The target was the copper(I)-binding protein of Modestobacter sp. DSM 44400.

Target sequence: MQGGAIGPDAPVGEDVKLRQVQLEYPLDGVDQVGEEARLVLGLANTGTTADTLTEVSGPDFADATVPGGGDLALTVEANDNLYVGAEGMPVIVLEDLQTELRSSESIPVTFTFAEAGEVTIDAMVAAEGQDPVPTYDFPDPAEDPSPEDG

Starting binder sequence: SYYSEKEARAFFEYVSELAKEDPNEAVFEIQYFANFEPYGFKEAVKIYAKRYPKRLIRLLEIVRPYISKKNPRNKFNRKAADEIIEFAKRQQ

This is the structural model for those sequences.
Amino acid sequence: MQGGAIGPDAPVGEDVKLRQVQLEYPLDGVDQVGEEARLVLGLANTGTTADTLTEVSGPDFADATVPGGGDLALTVEANDNLYVGAEGMPVIVLEDLQTELRSSESIPVTFTFAEAGEVTIDAMVAAEGQDPVPTYDFPDPAEDPSPEDG
Amino acid sequence: SYYSEKEARAFFEYVSELAKEDPNEAVFEIQYFANFEPYGFKEAVKIYAKRYPKRLIRLLEIVRPYISKKNPRNKFNRKAADEIIEFAKRQQ
């Protein structure tokens, strides 16, 4: 697990990377057995061809779906990113949880791509109000006008 | 959407360092912020551009070639980068 952010990054083959994989904070503080959880992650494709996420699976949920039905098929274009769970972006829902989930608990989730292959990563439940990006606590350096422009 | 100058600086200086080694990673981080926290991103951009406009312009010029032309849903696309560059130029 990488420091700073909830959820790890993981490569999938040479060209695809999962970024900052996490589950949304549950509405009432806990997702119950039989309920659902929303997956949040970035998908990065640095390759020259598109790839498609075709399956999301794991022992702790019965199915993974996109709202509106049909088969899960999320395409990440060549040299592009997809921000699953962000406003206006696709949503993936893990259905029929087989375990309770609270903030900071995690479950293994396997992501399968048509070309890149598959990877399993721990998806952790975010804290309430957790920032989506890491912040660094740097001292404000003294400004030196000359080096900034160089 | 309550970003301090310290928080905006922490983010943009982090991605500026990242962009020196891996501009694709810098694009990812900027887009991640912009898409998941669009109002906070806009606020952080305004804060940083007012204090460090030259640094912001340099960062955006470095990462712009690595932003896909094909993703109109992305809240940090090439048009957005150009608009931020123009805004930063007006702060100088």
């Amino acid at each position: 697990m990488q420091g700073g952010a909830i959820g790890p990054d993981a490569p999938v083959g040479e060209d695809v990377k999962l970024r900052q994989v996490q589950l949304e904070y549950p509405l009432d503080g806990v997702d119950q057995v039989g309920e659902e959880a929303r997956l949040v992650l970035g998908l990065a494709n640095t390759g020259t061809t598109a790839d498609t996420l075709t399956e999301v699976s794991g022992p702790d949920f019965a199915d993974a779906t996109v709202p509106g039905g049909g088969d899960l098929a999320l395409t990440v274009e060549a040299n592009d990113n997809l921000y699953v769970g962000a406003e206006g972006m696709p949503v993936i829902v893990l259905e029929d949880l087989q375990t309770e989930l609270r903030s900071s608990e995690s479950i293994p989730v396997t992501f399968t791509f048509a070309e890149a292959g598959e990877v399993t990563i721990d998806a952790m439940v975010a804290a309430e109000g957790q920032d989506p990006v890491p912040t660094y606590d740097f001292p404000d350096p003294a400004e030196d006008p000359s080096p900034e422009d160089g | 959407s309550y970003y301090s100058e310290k928080e905006a600086r922490a983010f943009f200086e982090y991605v500026s360092e990242l962009a020196k080694e891996d501009p694709n990673e810098a694009v990812f981080e900027i887009q991640y912020f912009a898409n998941f926290e669009p109002y906070g991103f806009k606020e952080a951009v305004k804060i940083y551009a007012k204090r460090y406009p030259k640094r912001l312009i340099r960062l955006l010029e470095i990462v712009r070639p690595y932003i896909s032309k094909k993703n109109p849903r992305n809240k940090f696309n090439r048009k957005a980068a150009d608009e931020i560059i123009e805004f930063a130029k007006r702060q100088q």

All structures and binding effects described here were computed, not measured.

## Q31W/Y32N/R55K

In the starting binder, Q31 hydrogen-bonded to target N81 and Y83, Y32 lay against target Q20, Y83 and P132, and R55 formed a salt bridge with target E148. Computed binding went down sharply, and the variant could not be placed reliably. The two helix 2 mutations probably disrupted the fit around target Y83, though none was tested alone.

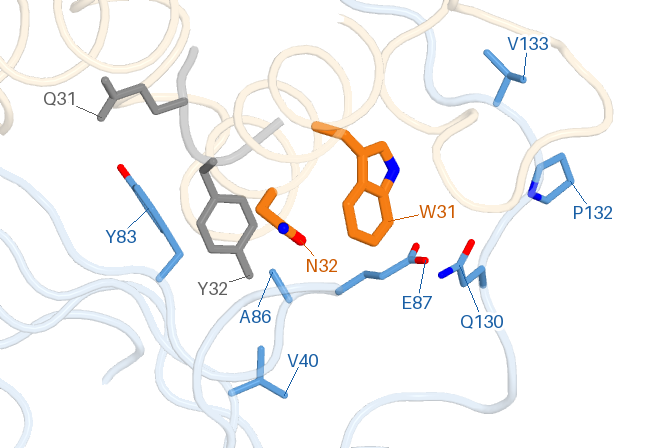
Y32N and Q31W near target Y83 and P132, with old side chains gray, new ones orange and target residues blue. Throughout, dashed lines are the polar contacts of just the one model drawn; the discussion ignores those that don't recur across predictions.

## P38I/R58N/N74R

Binder P38 and R58 only grazed the target, while loop residue N74 rested on target Y83. This variant was predicted to impair binding severely and gave no dependable pose. Arginine may be too long for position 74, but losing the proline could also have altered the binder's shape.

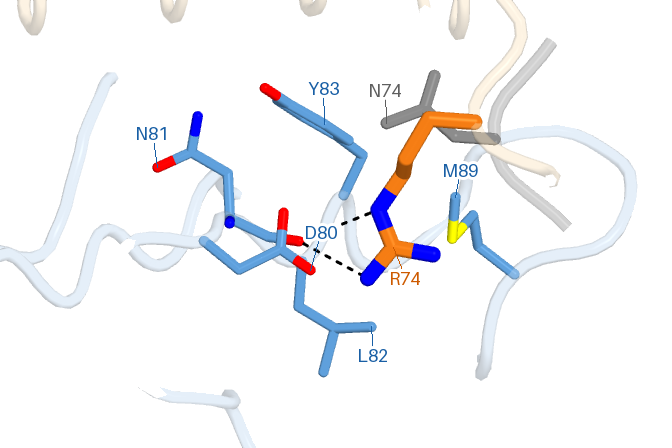
N74R beside target D80, N81, Y83 and M89.

## Y14W/N35D/K54R

Binder Y14 contacted target Y136, N35 contacted target Y83, and K54 brushed target D149. Computed binding went down. W14 shifted to target F138, R54 reached target G150, and D35 stayed on target Y83. Placing a charge against that ring may have been costly.

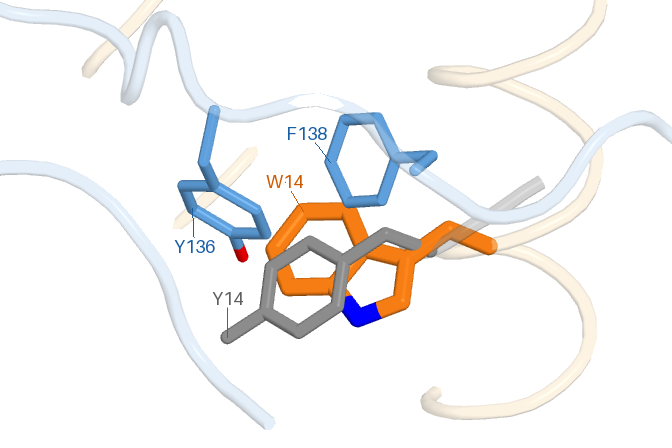
Y14W with target Y136 and F138.

## F33A/K75Q

Binder F33 packed against target V133, and K75 hydrogen-bonded to the backbone of target E87. The pair was predicted to impair binding. A33 hardly reached the valine and Q75 found no lasting partner, so lost nonpolar packing and the lost hydrogen bond could both have contributed.

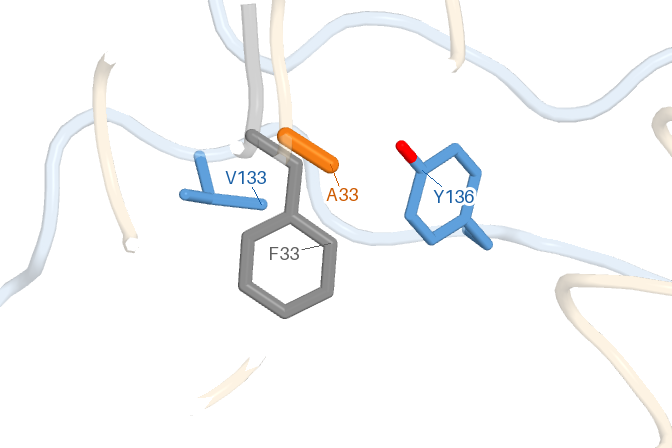
F33A with target V133 and Y136.

## Q31W/Y52D

Here the binder's Q31, bonded to target N81 and Y83, was replaced along with Y52, which skimmed target E148. Computed binding fell steeply, leaving no trustworthy pose. Both variants containing Q31W behaved this way, suggesting that a bulky ring cannot substitute for the glutamine's hydrogen bonds. D52 may also have been repelled by the target's acidic tail.

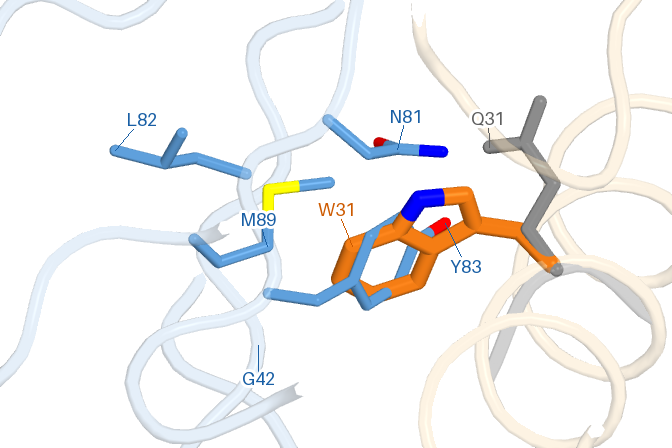
Q31W, overlaid on the baseline pose, near target N81, Y83 and M89.

## Y32I/N74L

Binder Y32 and N74 both touched target Y83, and Y32 also hydrogen-bonded to target Q22. Replacing them was predicted to impair binding greatly, and no convincing complex emerged. Aliphatic side chains offer neither a flat ring nor hydrogen bonds, which may explain the loss.

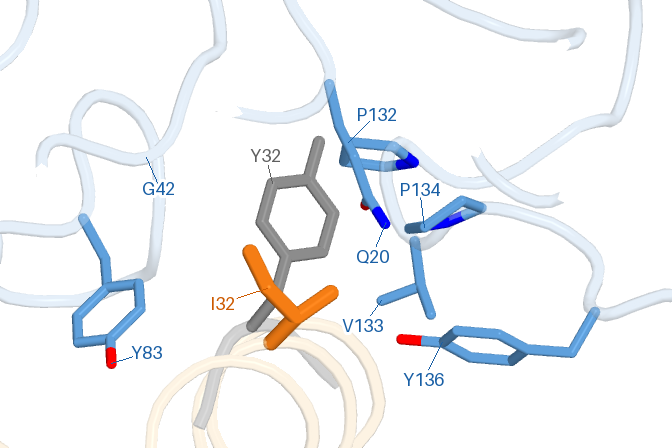
Y32I among target Q20, Y83 and P132.

## Y32R/Y52H

Binder Y32 sat among target Q20, Y83 and P132, while Y52 was peripheral. With these mutations, computed binding went down. R32 hydrogen-bonded to target Q20 and the P132 backbone, H52 grazed target P147, and binder R55 lost its salt bridge to target E148. Polar bonds apparently did not make up for the ring at position 32.

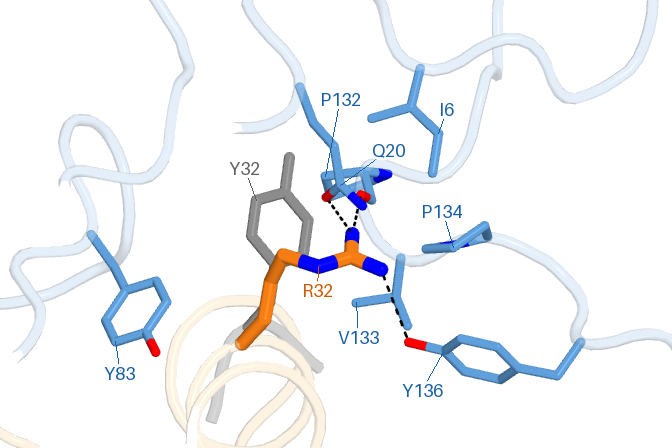
Y32R near target Q20, Y83 and P132.

## E7R/E25D

Binder E7, on helix 1, had no stable target contact, while E25, on helix 2, formed salt bridges with target K17 and R19. The variant was predicted to improve binding and became the baseline. R7 paired with target D131, D25 kept the R19 bridge, and binder F28 gained a backbone hydrogen bond to target Y83. Reversing the charge near an aspartate plausibly helped, although the shorter acid may also have mattered.

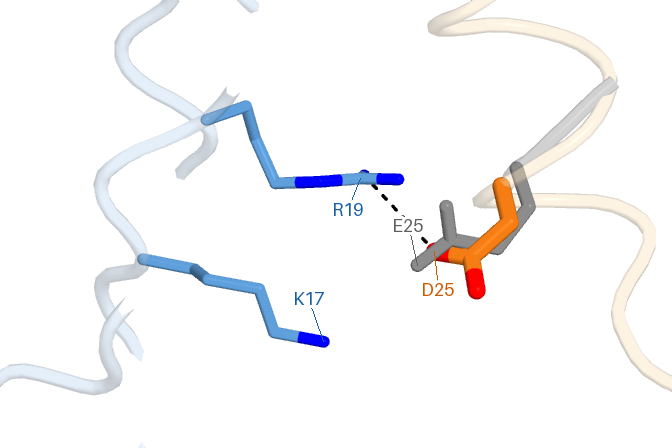
E25D with target K17 and R19.

## E13D/Y32W

Binder E13 lay against target F138, and Y32 still occupied the site by target Q20 and Y83. Computed binding went up, and both mutations were carried forward. D13 made no consistent contact, whereas W32 hydrogen-bonded to target Q20, kept its packing on Y83 and reached V40 and L41. The larger ring probably filled this partly nonpolar surface better. Binder R9 also gained a salt bridge to target D144.

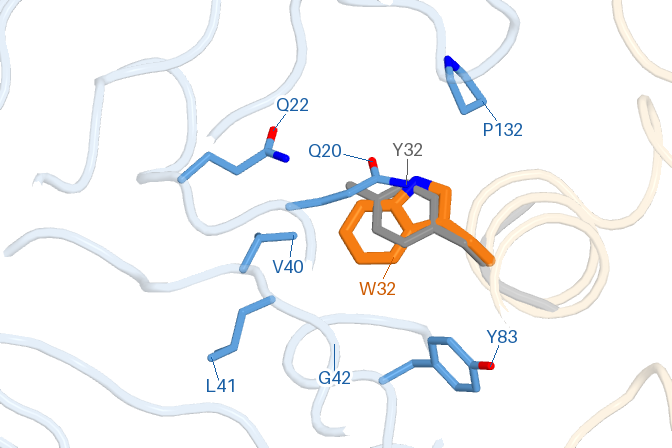
Y32W with target Q20, V40, L41 and Y83.

## R7M/E29R

Binder R7 and E29 formed salt bridges with target D131 and R19, respectively. Computed binding was essentially unchanged, so the baseline stayed. M7 had no regular partner, and R29 hydrogen-bonded to target Y136 while sitting near the like-charged R19. The contacts did not readily explain why losing both bridges cost so little.

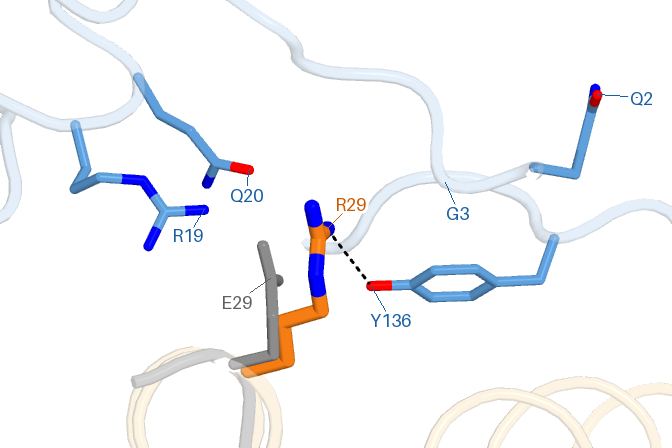
E29R near target R19 and Y136.

## R7N/N74Y

This variant replaced binder R7, paired with target D131, and N74, adjoining target Y83. It was predicted to impair binding. N7 lost the bridge. Y74 contacted target D80, Y83 and M89, but binder N35 and N71 lost their packing on target Y83 and D80, so the large ring may have displaced its neighbors.

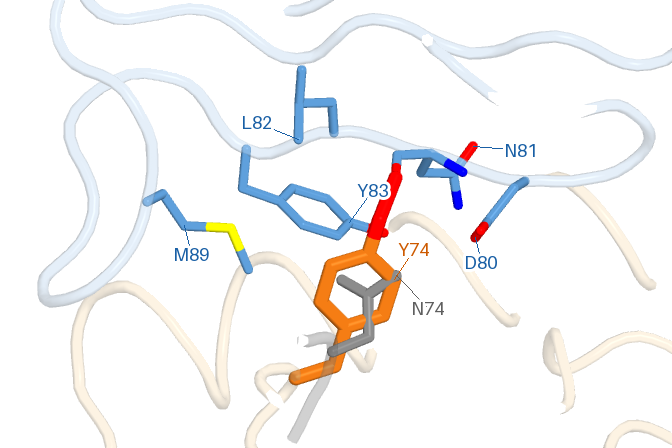
N74Y among target D80, N81, Y83 and M89.

## K6M/A10W

On binder helix 1, K6 touched target P141, and A10 touched target T135 and F138. Computed binding held about level, and the variant was not kept. Both new side chains packed against target F138, with W10 also reaching G3 and P139. Any gain may have been offset by the loss of binder R9's bridge to target D144.

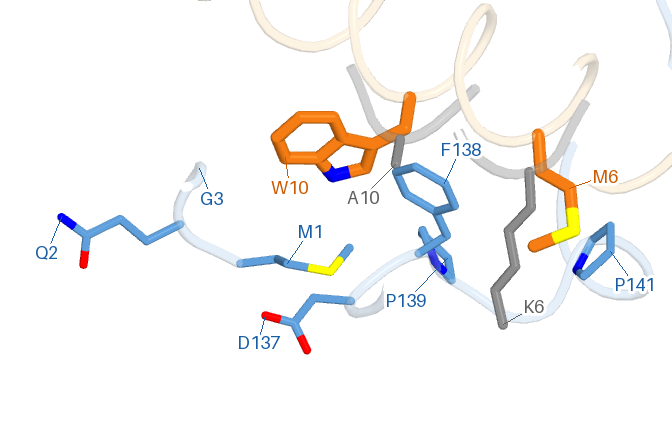
A10W and K6M near target G3, F138, P139 and P141.

## R7Q/Y14K

Binder R7 bridged to target D131, and in this baseline Y14 hydrogen-bonded to the backbone of target G3. The mutations were predicted to leave binding much the same and were not retained. Q7 only brushed target T135, while K14 lay along target M1 and Y136. Neither original side chain seemed indispensable.

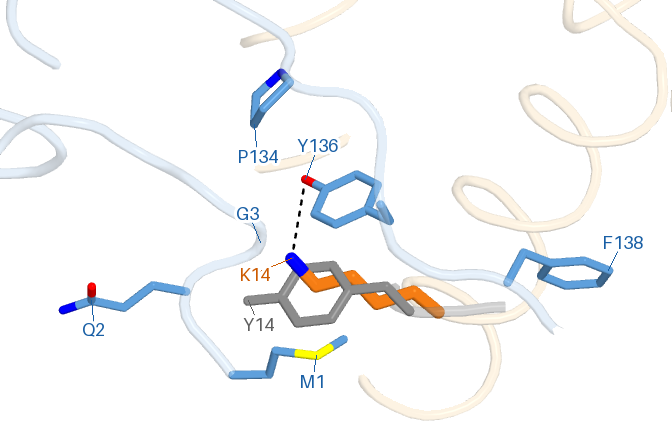
Y14K near target M1, G3 and Y136.

## E29S/E37Q

Binder E29 paired with target R19, and E37 rested on target P132, close to the like-charged D131. Computed binding dropped sharply. S29 lost contact, Q37 stayed on target P132, and binder R9 and A10 lost contacts with target D144 and F138. Since the variant with E29R had been tolerated, the missing R19 bridge alone was an unlikely explanation, and the cause remained unclear.

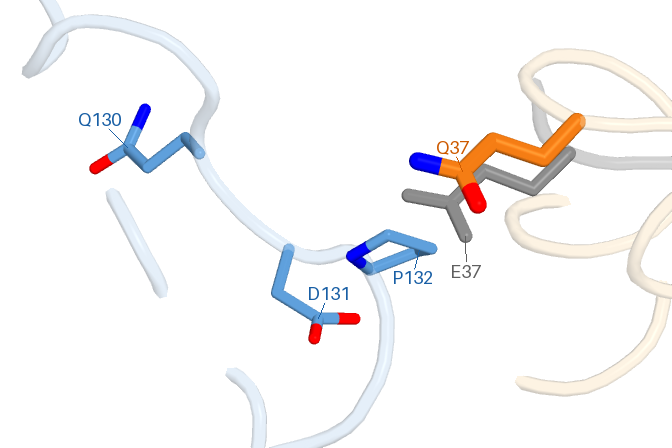
E37Q with target Q130, D131 and P132.

## R7I/D25E

Binder R7 and D25 formed salt bridges with target D131 and R19, respectively. This pair was predicted to impair binding. I7 made no sustained contact, and although E25 still paired with target R19, binder E29 no longer did. The shorter aspartate may let both acids share that arginine in this baseline, but the effect of R7I was not separated.

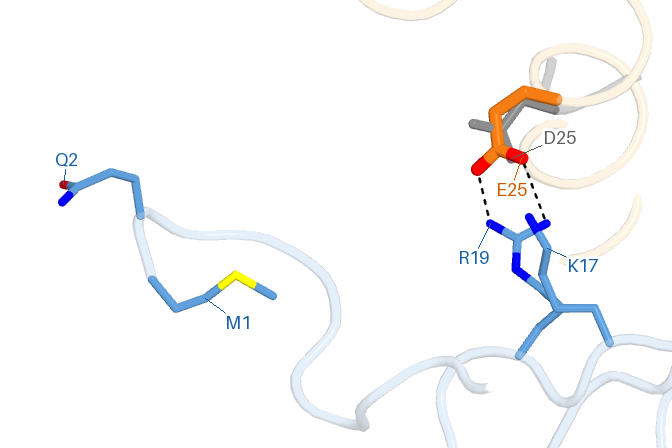
D25E with target K17 and R19.

## R7K/A10G/N24R

Binder R7 paired with target D131, A10 contacted target T135 and F138, and N24 touched target T46. Computed binding went up, making this variant the baseline. K7 kept the salt bridge and added packing and a backbone hydrogen bond with target V133. R24 retained target T46 and hydrogen-bonded to N79. G10 made little contact but may have let helix 1 settle closer, since binder F11 now reached target Y136. The individual contributions were unresolved.

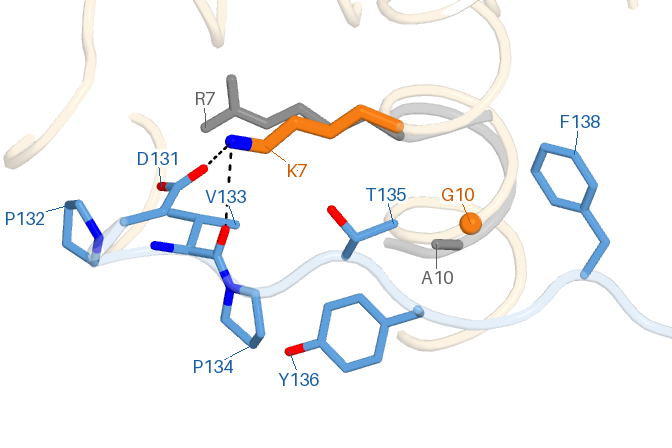
R7K and A10G near target D131, V133, Y136 and F138.

## Final design

The best design carried E7K/A10G/E13D/N24R/E25D/Y32W and was predicted to bind far better than the start, with a confidently modelled interface.

Final binder sequence: SYYSEKKARGFFDYVSELAKEDPRDAVFEIQWFANFEPYGFKEAVKIYAKRYPKRLIRLLEIVRPYISKKNPRNKFNRKAADEIIEFAKRQQ

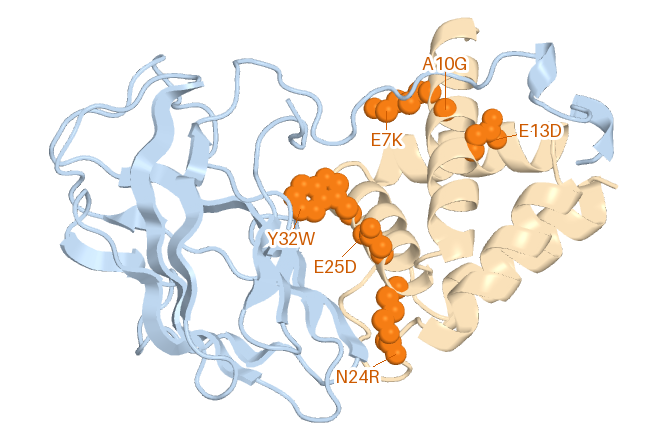
The final complex, with the target pale blue, the binder pale orange and side chains that differ from the start as orange spheres.

## What the predictions favored

Binder helix 2 carried the core of the interface, around target Y83. The predictions favored glutamine at binder position 31 for hydrogen bonds to target N81 and Y83, and a large aromatic at 32, with tryptophan reaching target V40 and L41. Phenylalanines at binder 28, 33 and 36 supplied the surrounding packing, while compact, neutral N35 and N74 flanked target Y83.

Around this core, the best design placed binder acids D25 and E29 by target R19, K7 by target D131, R9 and R55 by target D144, and R24 by target N79. Binder positions 6, 7, 10 and 14 tolerated some variety, and extra bulk at 10 brought no evident gain.

The predictions argued against tryptophan at binder 31, non-aromatic residues at 32, larger or nonpolar replacements for N74, and the pairs F33A/K75Q and E29S/E37Q. Every variant combined mutations, so these single-position preferences remained inferences.